Engineer: The surface our binder covers is mostly helical, a strip of aromatic and aliphatic side chains with a cluster of charges at one end. It belongs to a nucleotidyltransferase domain-containing protein, and the binder is a 70-residue helical minibinder.

Target: MIEQRFKLDKREKQKIRGILKEAIATIEEVEFAYIYGSFQEDCGFHDIDVAVYLSQTDDADPLKYELSLASMLERRIRFPVDVRVLSYNHAPNSFRYEVTRGEVVFSRNEELRFGFVERTWREYLDYKPVAEYILQELVDAT

Starting design: SEELKEKIRERARKLREEIDKIEEETPKVQIARFVAIVLGSMVEGDGPMSEKLKKKLIKFGDKALELLKQ

Computed backbone of the complex, before any changes:
Amino acid sequence: MIEQRFKLDKREKQKIRGILKEAIATIEEVEFAYIYGSFQEDCGFHDIDVAVYLSQTDDADPLKYELSLASMLERRIRFPVDVRVLSYNHAPNSFRYEVTRGEVVFSRNEELRFGFVERTWREYLDYKPVAEYILQELVDAT
Amino acid sequence: SEELKEKIRERARKLREEIDKIEEETPKVQIARFVAIVLGSMVEGDGPMSEKLKKKLIKFGDKALELLKQ
Repeated sequence: MIEQRFKLDKREKQKIRGILKEAIATIEEVEFAYIYGSFQEDCGFHDIDVAVYLSQTDDADPLKYELSLASMLERRIRFPVDVRVLSYNHAPNSFRYEVTRGEVVFSRNEELRFGFVERTWREYLDYKPVAEYILQELVDAT
Repeated sequence: SEELKEKIRERARKLREEIDKIEEETPKVQIARFVAIVLGSMVEGDGPMSEKLKKKLIKFGDKALELLKQ
């Protein structure tokens, strides 16, 4: 099955960002959220990739929550949406790294977001010991 | 304050400019790029940010710029 690819101009994408921000802001457990993936690019996209960081997650599989939120957002913006929960337990380091290079669409806790981004990058660079050492020194000096 | 946020923007801009001059992807360049991304992300968001965090981000940018000069 071939999925439909959408191509939108910057004005249309900005409208979608606004709708996403407003919708996500009503969800108290979301501390911050990102848009990542092909929506950010000019080449077109199949769906809108959204990642959310929750203030508290149970040890349960987040799939049901992810699907429910995706359905709600998709109804609001009228494009397919994929939702992933960002957590140290359920999101691999490479995925967290990919997401943190994306666009923040909502945040209610910038201190928490900075810590998440910094830890994600530190863990990502763990395969590069020299870089991890240098980053830790920079963080400690600040 | 908006003065501190502008200083963060300036550091992110300068980091990107200095990184663009460097062809080799060394650990120093990787770290500087990370810092530039973080600073850019923090200033483009409209979430609440303490003055302490803003000052920390400015220093973070300055240290990354120093790193590139070594």

How do the two fit together?

Analyst: All structures and binding changes here are computed predictions, not laboratory measurements. The binder's second and third helices lie over target F114, W121, I134 and L135, while the loop joining them meets target K21, R108, E110 and E111. Each trial makes replacements in the running best, initially the starting design.

Engineer: The first trial is M42R/L57G. Binder M42, in helix 2, rests against target E110 and F114, and L57, in helix 3, also touches F114. What happens?

Analyst: Predicted affinity falls sharply, and no reliable binding arrangement emerges. Adding a charge beside F114 while removing a leucine probably strips that ring of nonpolar cover, though the two effects cannot be separated.

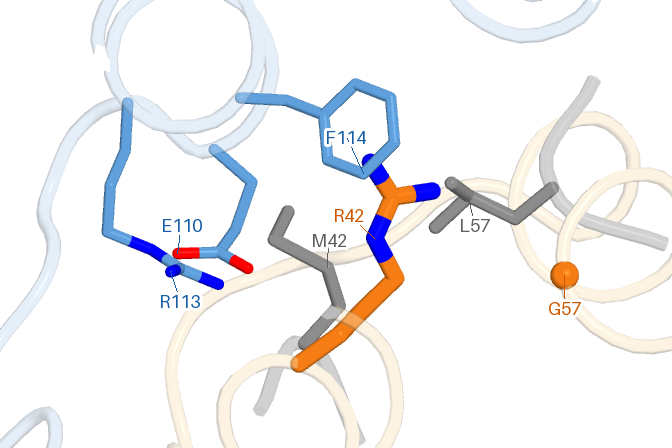
M42R/L57G near target E110, R113 and F114, with old side chains gray, new ones orange and target residues blue. Dashes in these pictures mark polar contacts in a single prediction; the text goes by what most predictions agree on, which may be fewer bonds.

Engineer: What about I37N/K63R? In helix 2, I37 only grazes target R101. In helix 3, K63 lies against target L138 and A141.

Analyst: Predicted affinity is much higher, and this becomes the running best. N37 now meets target W121, and R63 keeps the lysine's partners. Asparagine may fit better beside the tryptophan, or arginine may offer a broader packing surface, but neither replacement can be credited alone.

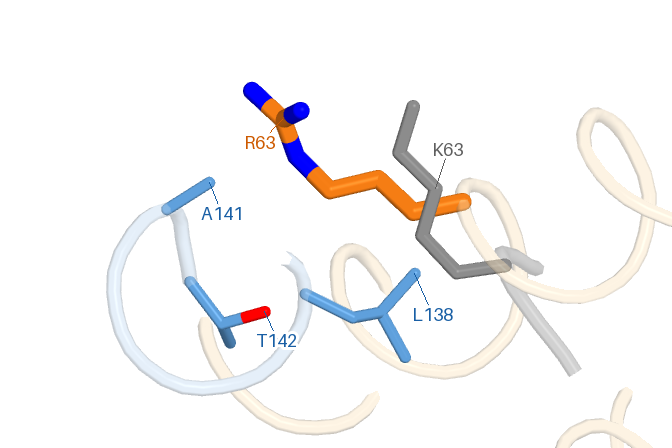
K63R with target L138, A141 and T142.

Engineer: With those two carried forward, K54M changes a helix 3 lysine that has no lasting contact with the target. Does it matter?

Analyst: The predicted effect is negative, so K54 stays. Methionine makes no steady contact either, and elsewhere binder P27 loses touch with target A131. The contacts do not really explain the decline.

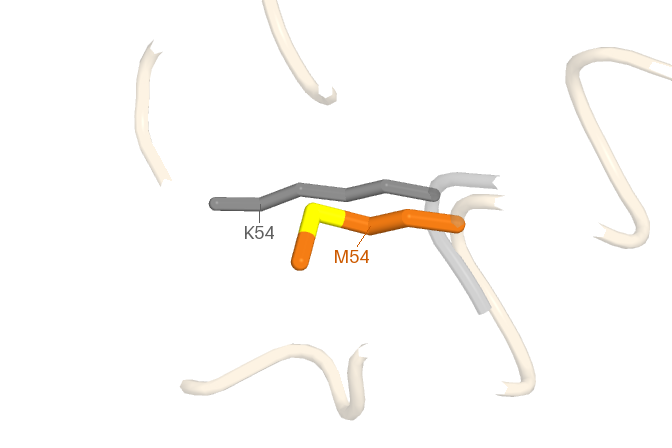
K54M, with no target residue close enough to show.

Engineer: Consider F34D/L67H. From helix 2, F34 reaches target E118, W121, R122, L125, Y127 and L135. From helix 3, L67 touches target I134.

Analyst: Predicted affinity is far lower, with the binder's placement left uncertain. Aspartate probably cannot fill the space the ring occupies, and it would bring negative charge near E118. The histidine may contribute too.

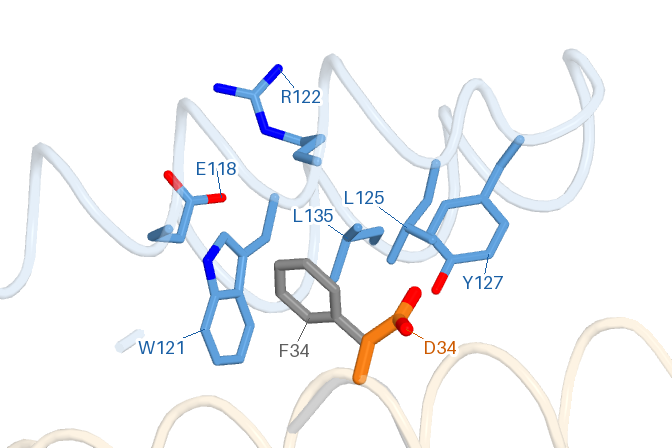
F34D overlaid on the earlier pose, among target E118, W121, R122, L125, Y127 and L135.

Engineer: How does N37Y/P48I fare? N37 sits against target W121, and P48, in the loop, against target R108.

Analyst: The predicted effect is strongly negative, and there is no dependable complex to inspect. Tyrosine could be too bulky beside W121, or losing proline could loosen the loop.

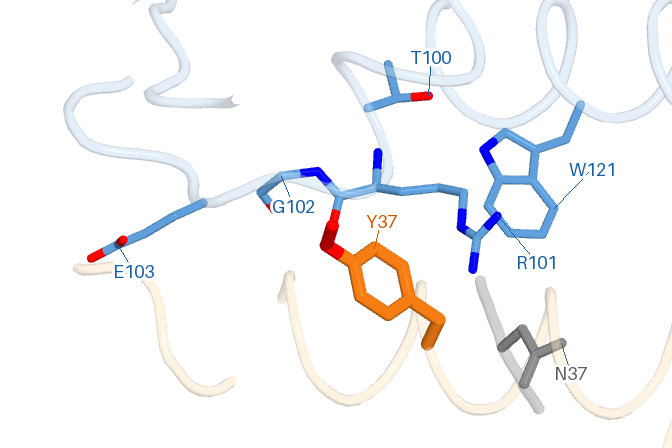
N37Y near target T100, R101, G102, E103 and W121.

Engineer: In I31F/P48R, the proline beside target R108 changes along with I31, which contacts target A131, I134 and L135 from helix 2. What follows?

Analyst: Predicted affinity falls steeply, and the binder finds no convincing position. Phenylalanine may crowd the target helix, while arginine would put a positive charge next to R108. Both trials that remove P48 include another replacement, so its own importance remains open.

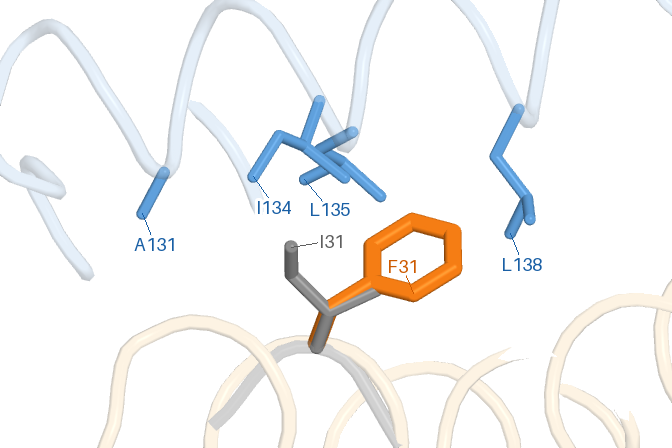
I31F overlaid on the earlier pose, with target A131, I134, L135 and L138.

Engineer: N37L/V38I alters neighbors in helix 2. Both touch target W121, and V38 also meets target F114.

Analyst: Here predicted affinity is much lower. L37 still touches W121, and I38 reaches target V117 and E118 as well as F114 and W121. Binder S50 gains a hydrogen bond to target E111, but backbone hydrogen bonds disappear between binder M42 and target R113 and between binder K59 and target A141. The added bulk may shift how the helix sits, so extra contacts need not mean a better fit.

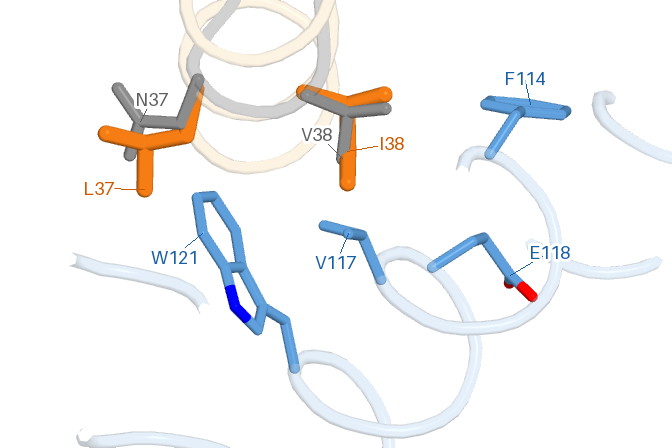
N37L/V38I with target F114, V117, E118 and W121.

Engineer: And F34N/K56S? F34 occupies the site around target W121 and L135, while K56, in helix 3, leans on target T142.

Analyst: The predicted effect is large and negative, leaving no trustworthy arrangement. Neutral asparagine fares poorly, as aspartate does, which suggests that losing the ring matters beyond any charge repulsion. Each comes with a second replacement, however.

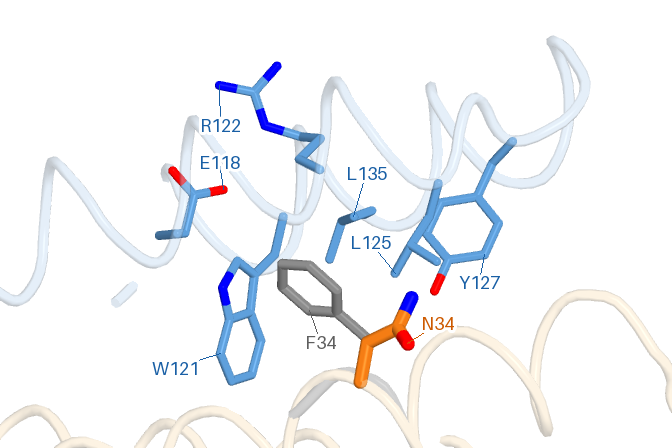
F34N overlaid on the earlier pose, among target E118, W121, R122, L125, Y127 and L135.

Engineer: F60W is a single replacement in helix 3, where F60 contacts target F114, L138, V139 and T142. What does it do?

Analyst: Predicted affinity is about the same, and the running best stands. Tryptophan keeps those partners, adds target E118 and forms a hydrogen bond to T142. Elsewhere, binder S50 gains hydrogen bonding to the target while binder M42 and K59 lose it. The site seems to have room for a larger ring, with gains and losses perhaps cancelling.

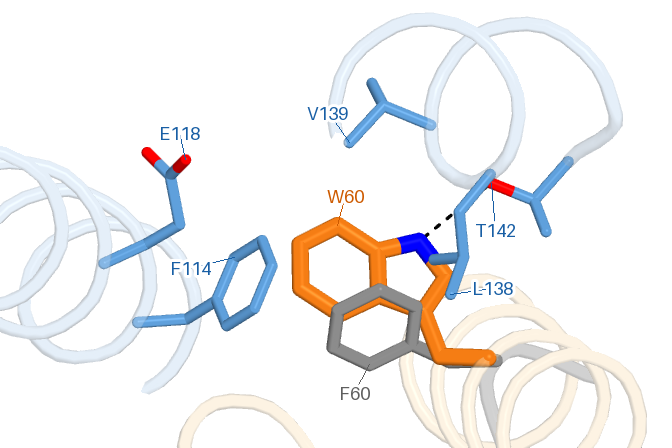
F60W with target F114, E118, L138, V139 and T142.

Engineer: What of A64L? This helix 3 alanine just brushes target L138.

Analyst: Predicted affinity falls a long way, and the complex becomes uncertain. Slight contact need not imply spare room: alanine may be what lets this helix approach closely.

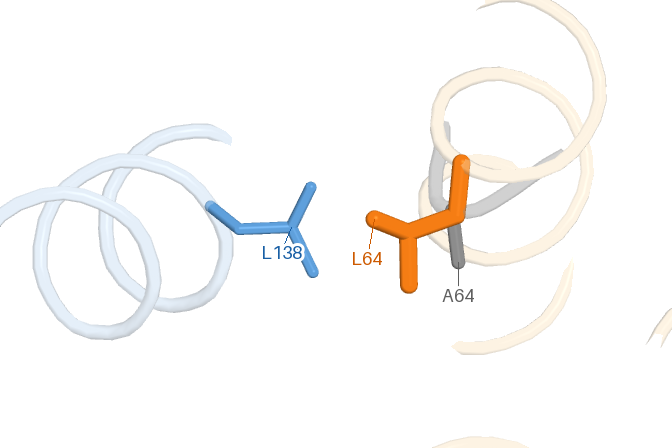
A64L overlaid on the earlier pose, beside target L138.

Engineer: K56I/R63V exchanges two charged residues in helix 3. K56 touches target T142, and R63 lies along target L138 and A141.

Analyst: The predicted effect is heavily negative, with no well-defined placement. Shorter, beta-branched side chains may lack the reach of lysine and arginine, and they generally suit helices less well. Either replacement could be responsible.

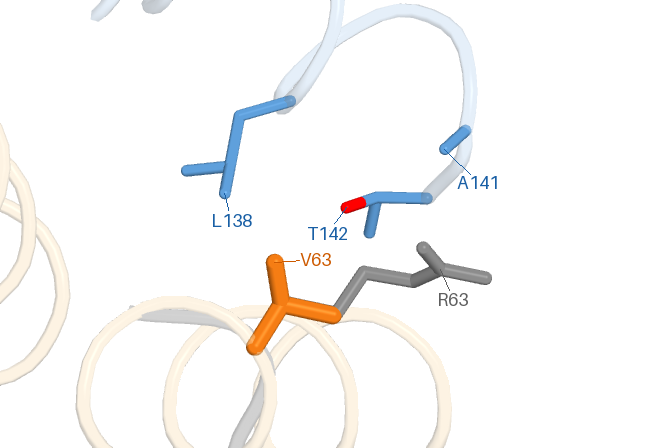
R63V overlaid on the earlier pose, with target L138, A141 and T142.

Engineer: G45M adds a side chain in the loop, where glycine makes only glancing contact with target V104. How does that turn out?

Analyst: Predicted affinity is far lower, and no new contacts can be trusted. The turn may need glycine's unusual backbone freedom, or there may be no space for a side chain.

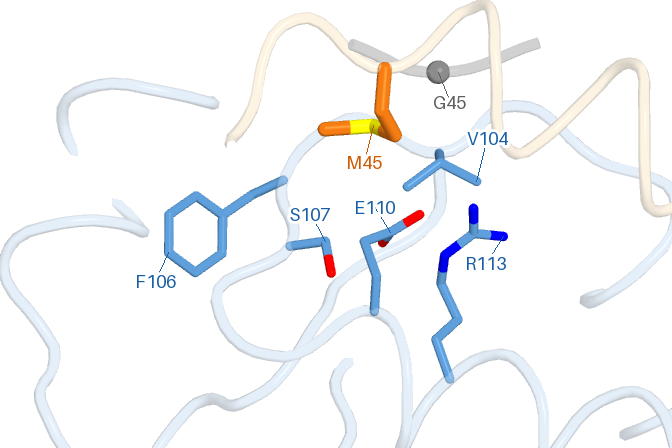
G45M near target V104, F106, S107, E110 and R113.

Engineer: Take L53R, in helix 3. The leucine sits against target E110, E111 and F114.

Analyst: Predicted affinity falls greatly, with no settled binding position. The glutamates might look like partners for arginine, but leucine probably fits against their nonpolar stems and the F114 ring, where a charged group would be poorly accommodated.

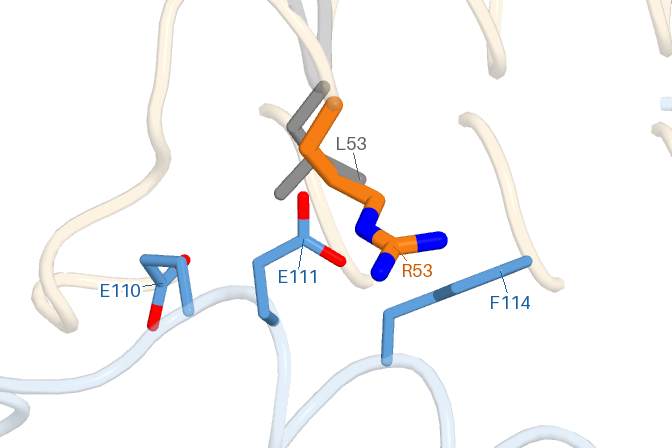
L53R overlaid on the earlier pose, with target E110, E111 and F114.

Engineer: I31L swaps in an isomer at the position facing target A131, I134 and L135. What is the effect?

Analyst: Strongly negative, in the prediction. Leucine keeps I134 and L135 but trades A131 for target L138. Binder K59 loses its hydrogen bond to target A141, while binder S50 gains one to target E111. Since size and hydrophobicity hardly change, the site appears sensitive to side-chain shape.

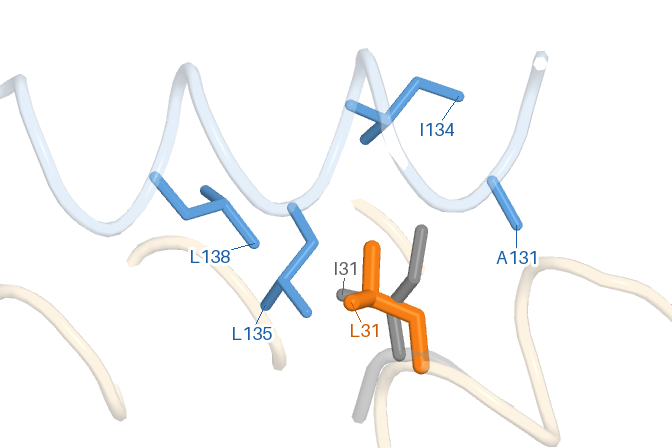
I31L with target A131, I134, L135 and L138.

Engineer: How about Q30L/F60I? Q30, in helix 2, touches target Y127, and F60 meets target F114, L138, V139 and T142.

Analyst: Predicted affinity is essentially unchanged, and neither replacement is kept. L30 still touches Y127, I60 retains only L138 and V139, and binder R63 gains a hydrogen bond to the L138 backbone. A ring at position 60 seems dispensable, unless L30 compensates for its loss.

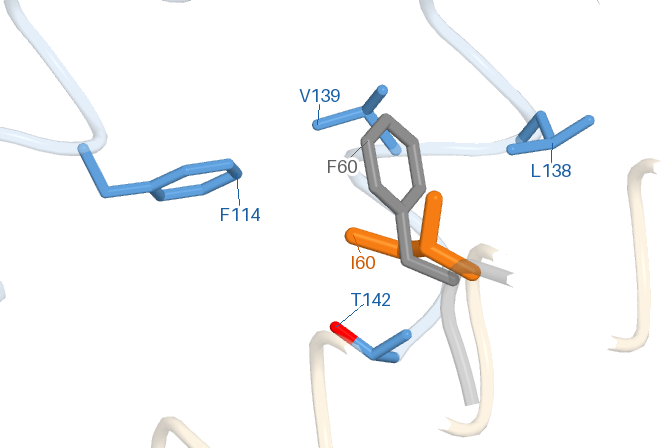
F60I with target F114, L138, V139 and T142.

Engineer: I19A/M49L pairs a helix 1 isoleucine lacking steady target contact with a loop methionine that rests on target E110.

Analyst: Predicted affinity is much lower. A19 still has no steady partner and L49 still meets E110, now joined by binder P48, while binder L53 loses target F114. These small shifts explain little. Alanine might weaken the binder's own core, but leucine's share is unknown.

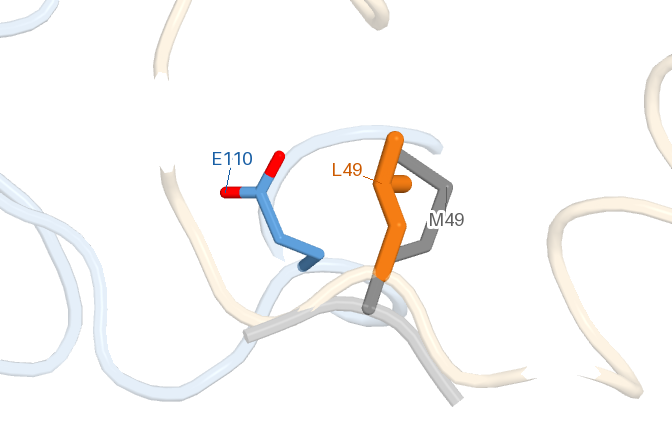
M49L beside target E110.

Engineer: F60Y adds a hydroxyl to the ring that contacts target F114, L138, V139 and T142. What happens?

Analyst: Predicted affinity rises, and Y60 joins N37 and R63 in the running best. Tyrosine keeps F114, L138 and T142 but not V139, and binder P27, L53 and L67 lose contact with target A131, F114 and I134, respectively. The contacts do not account for the gain. The hydroxyl may suit a partly exposed site, though no hydrogen bond from it to the target appears.

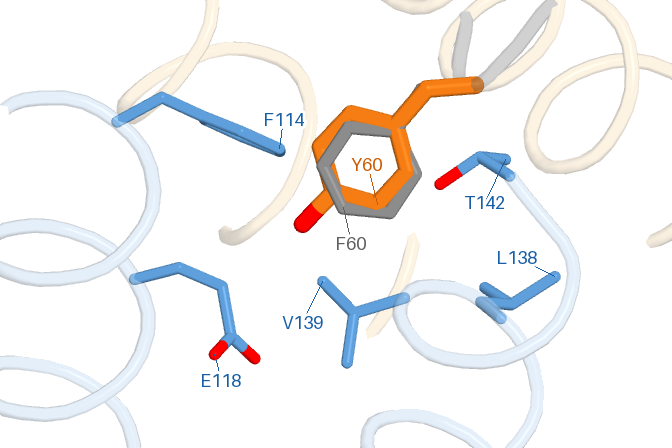
F60Y with target F114, E118, L138, V139 and T142.

Engineer: On that design, G45P changes the loop glycine, which lightly touches target V104 and R113.

Analyst: The predicted effect is very negative, and the binder cannot be placed with confidence. Proline restricts the backbone and adds bulk. Together with the methionine result, this suggests that the turn needs glycine's flexibility or small size.

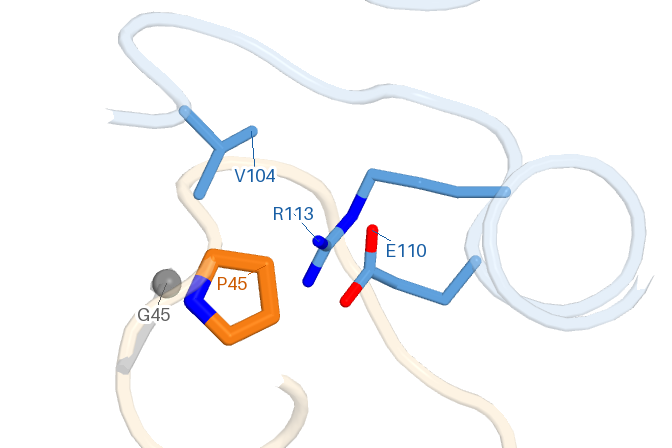
G45P overlaid on the earlier pose, with target V104, E110 and R113.

Engineer: And D46E/M49Y? In the loop, D46 forms a salt bridge with target K21, and M49 touches target E110.

Analyst: Predicted affinity falls sharply, without a credible bound arrangement. Glutamate keeps the charge but may misalign the bridge through its extra length, and a rigid tyrosine may not fit where methionine bends. The trial does not distinguish these.

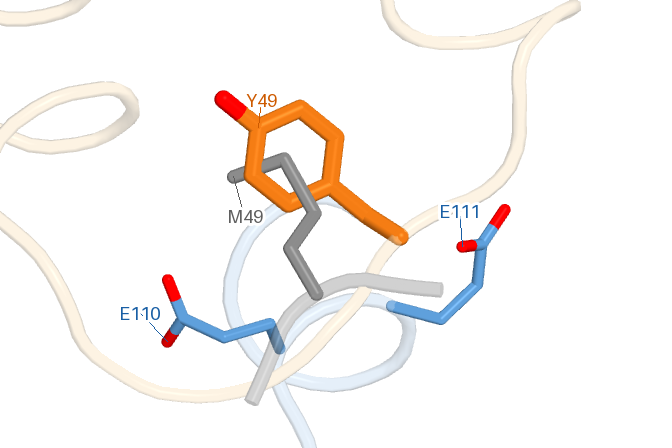
M49Y near target E110 and E111.

Engineer: Which design is best overall?

Analyst: The one carrying I37N/F60Y/K63R, with a confidently modelled interface and far higher predicted affinity than the start.

Final design: SEELKEKIRERARKLREEIDKIEEETPKVQIARFVANVLGSMVEGDGPMSEKLKKKLIKYGDRALELLKQ

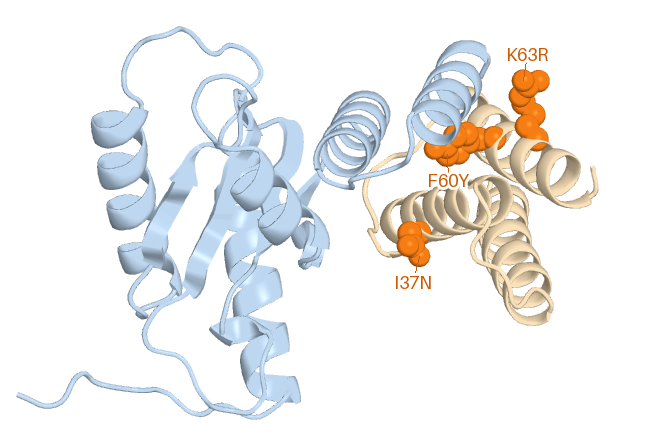
The whole final complex, with the target pale blue, the binder pale orange and the I37N/F60Y/K63R side chains as orange spheres.

Engineer: So what does this target want from a binder?

Analyst: The predictions favor closely fitted nonpolar side chains on binder helix 2: isoleucine at 31 against target A131, I134 and L135, and probably phenylalanine at 34 beside target W121, with V38 and M42 covering target F114. On helix 3 they favor leucine at 53, probably also at 57, and a small alanine at 64. Position 60 tolerates several large side chains, with tyrosine doing best. Asparagine at 37 and arginine at 63 are supported as a pair. In the loop, the predictions favor glycine at 45 and, less certainly, keeping P48, M49 and the D46 bridge to target K21.

They argue against small polar residues at 34, arginine at 53, extra bulk at 45 or 64, and even a change of branching at 31. Positions without steady target contact also call for care, since K54M alone lowers predicted affinity.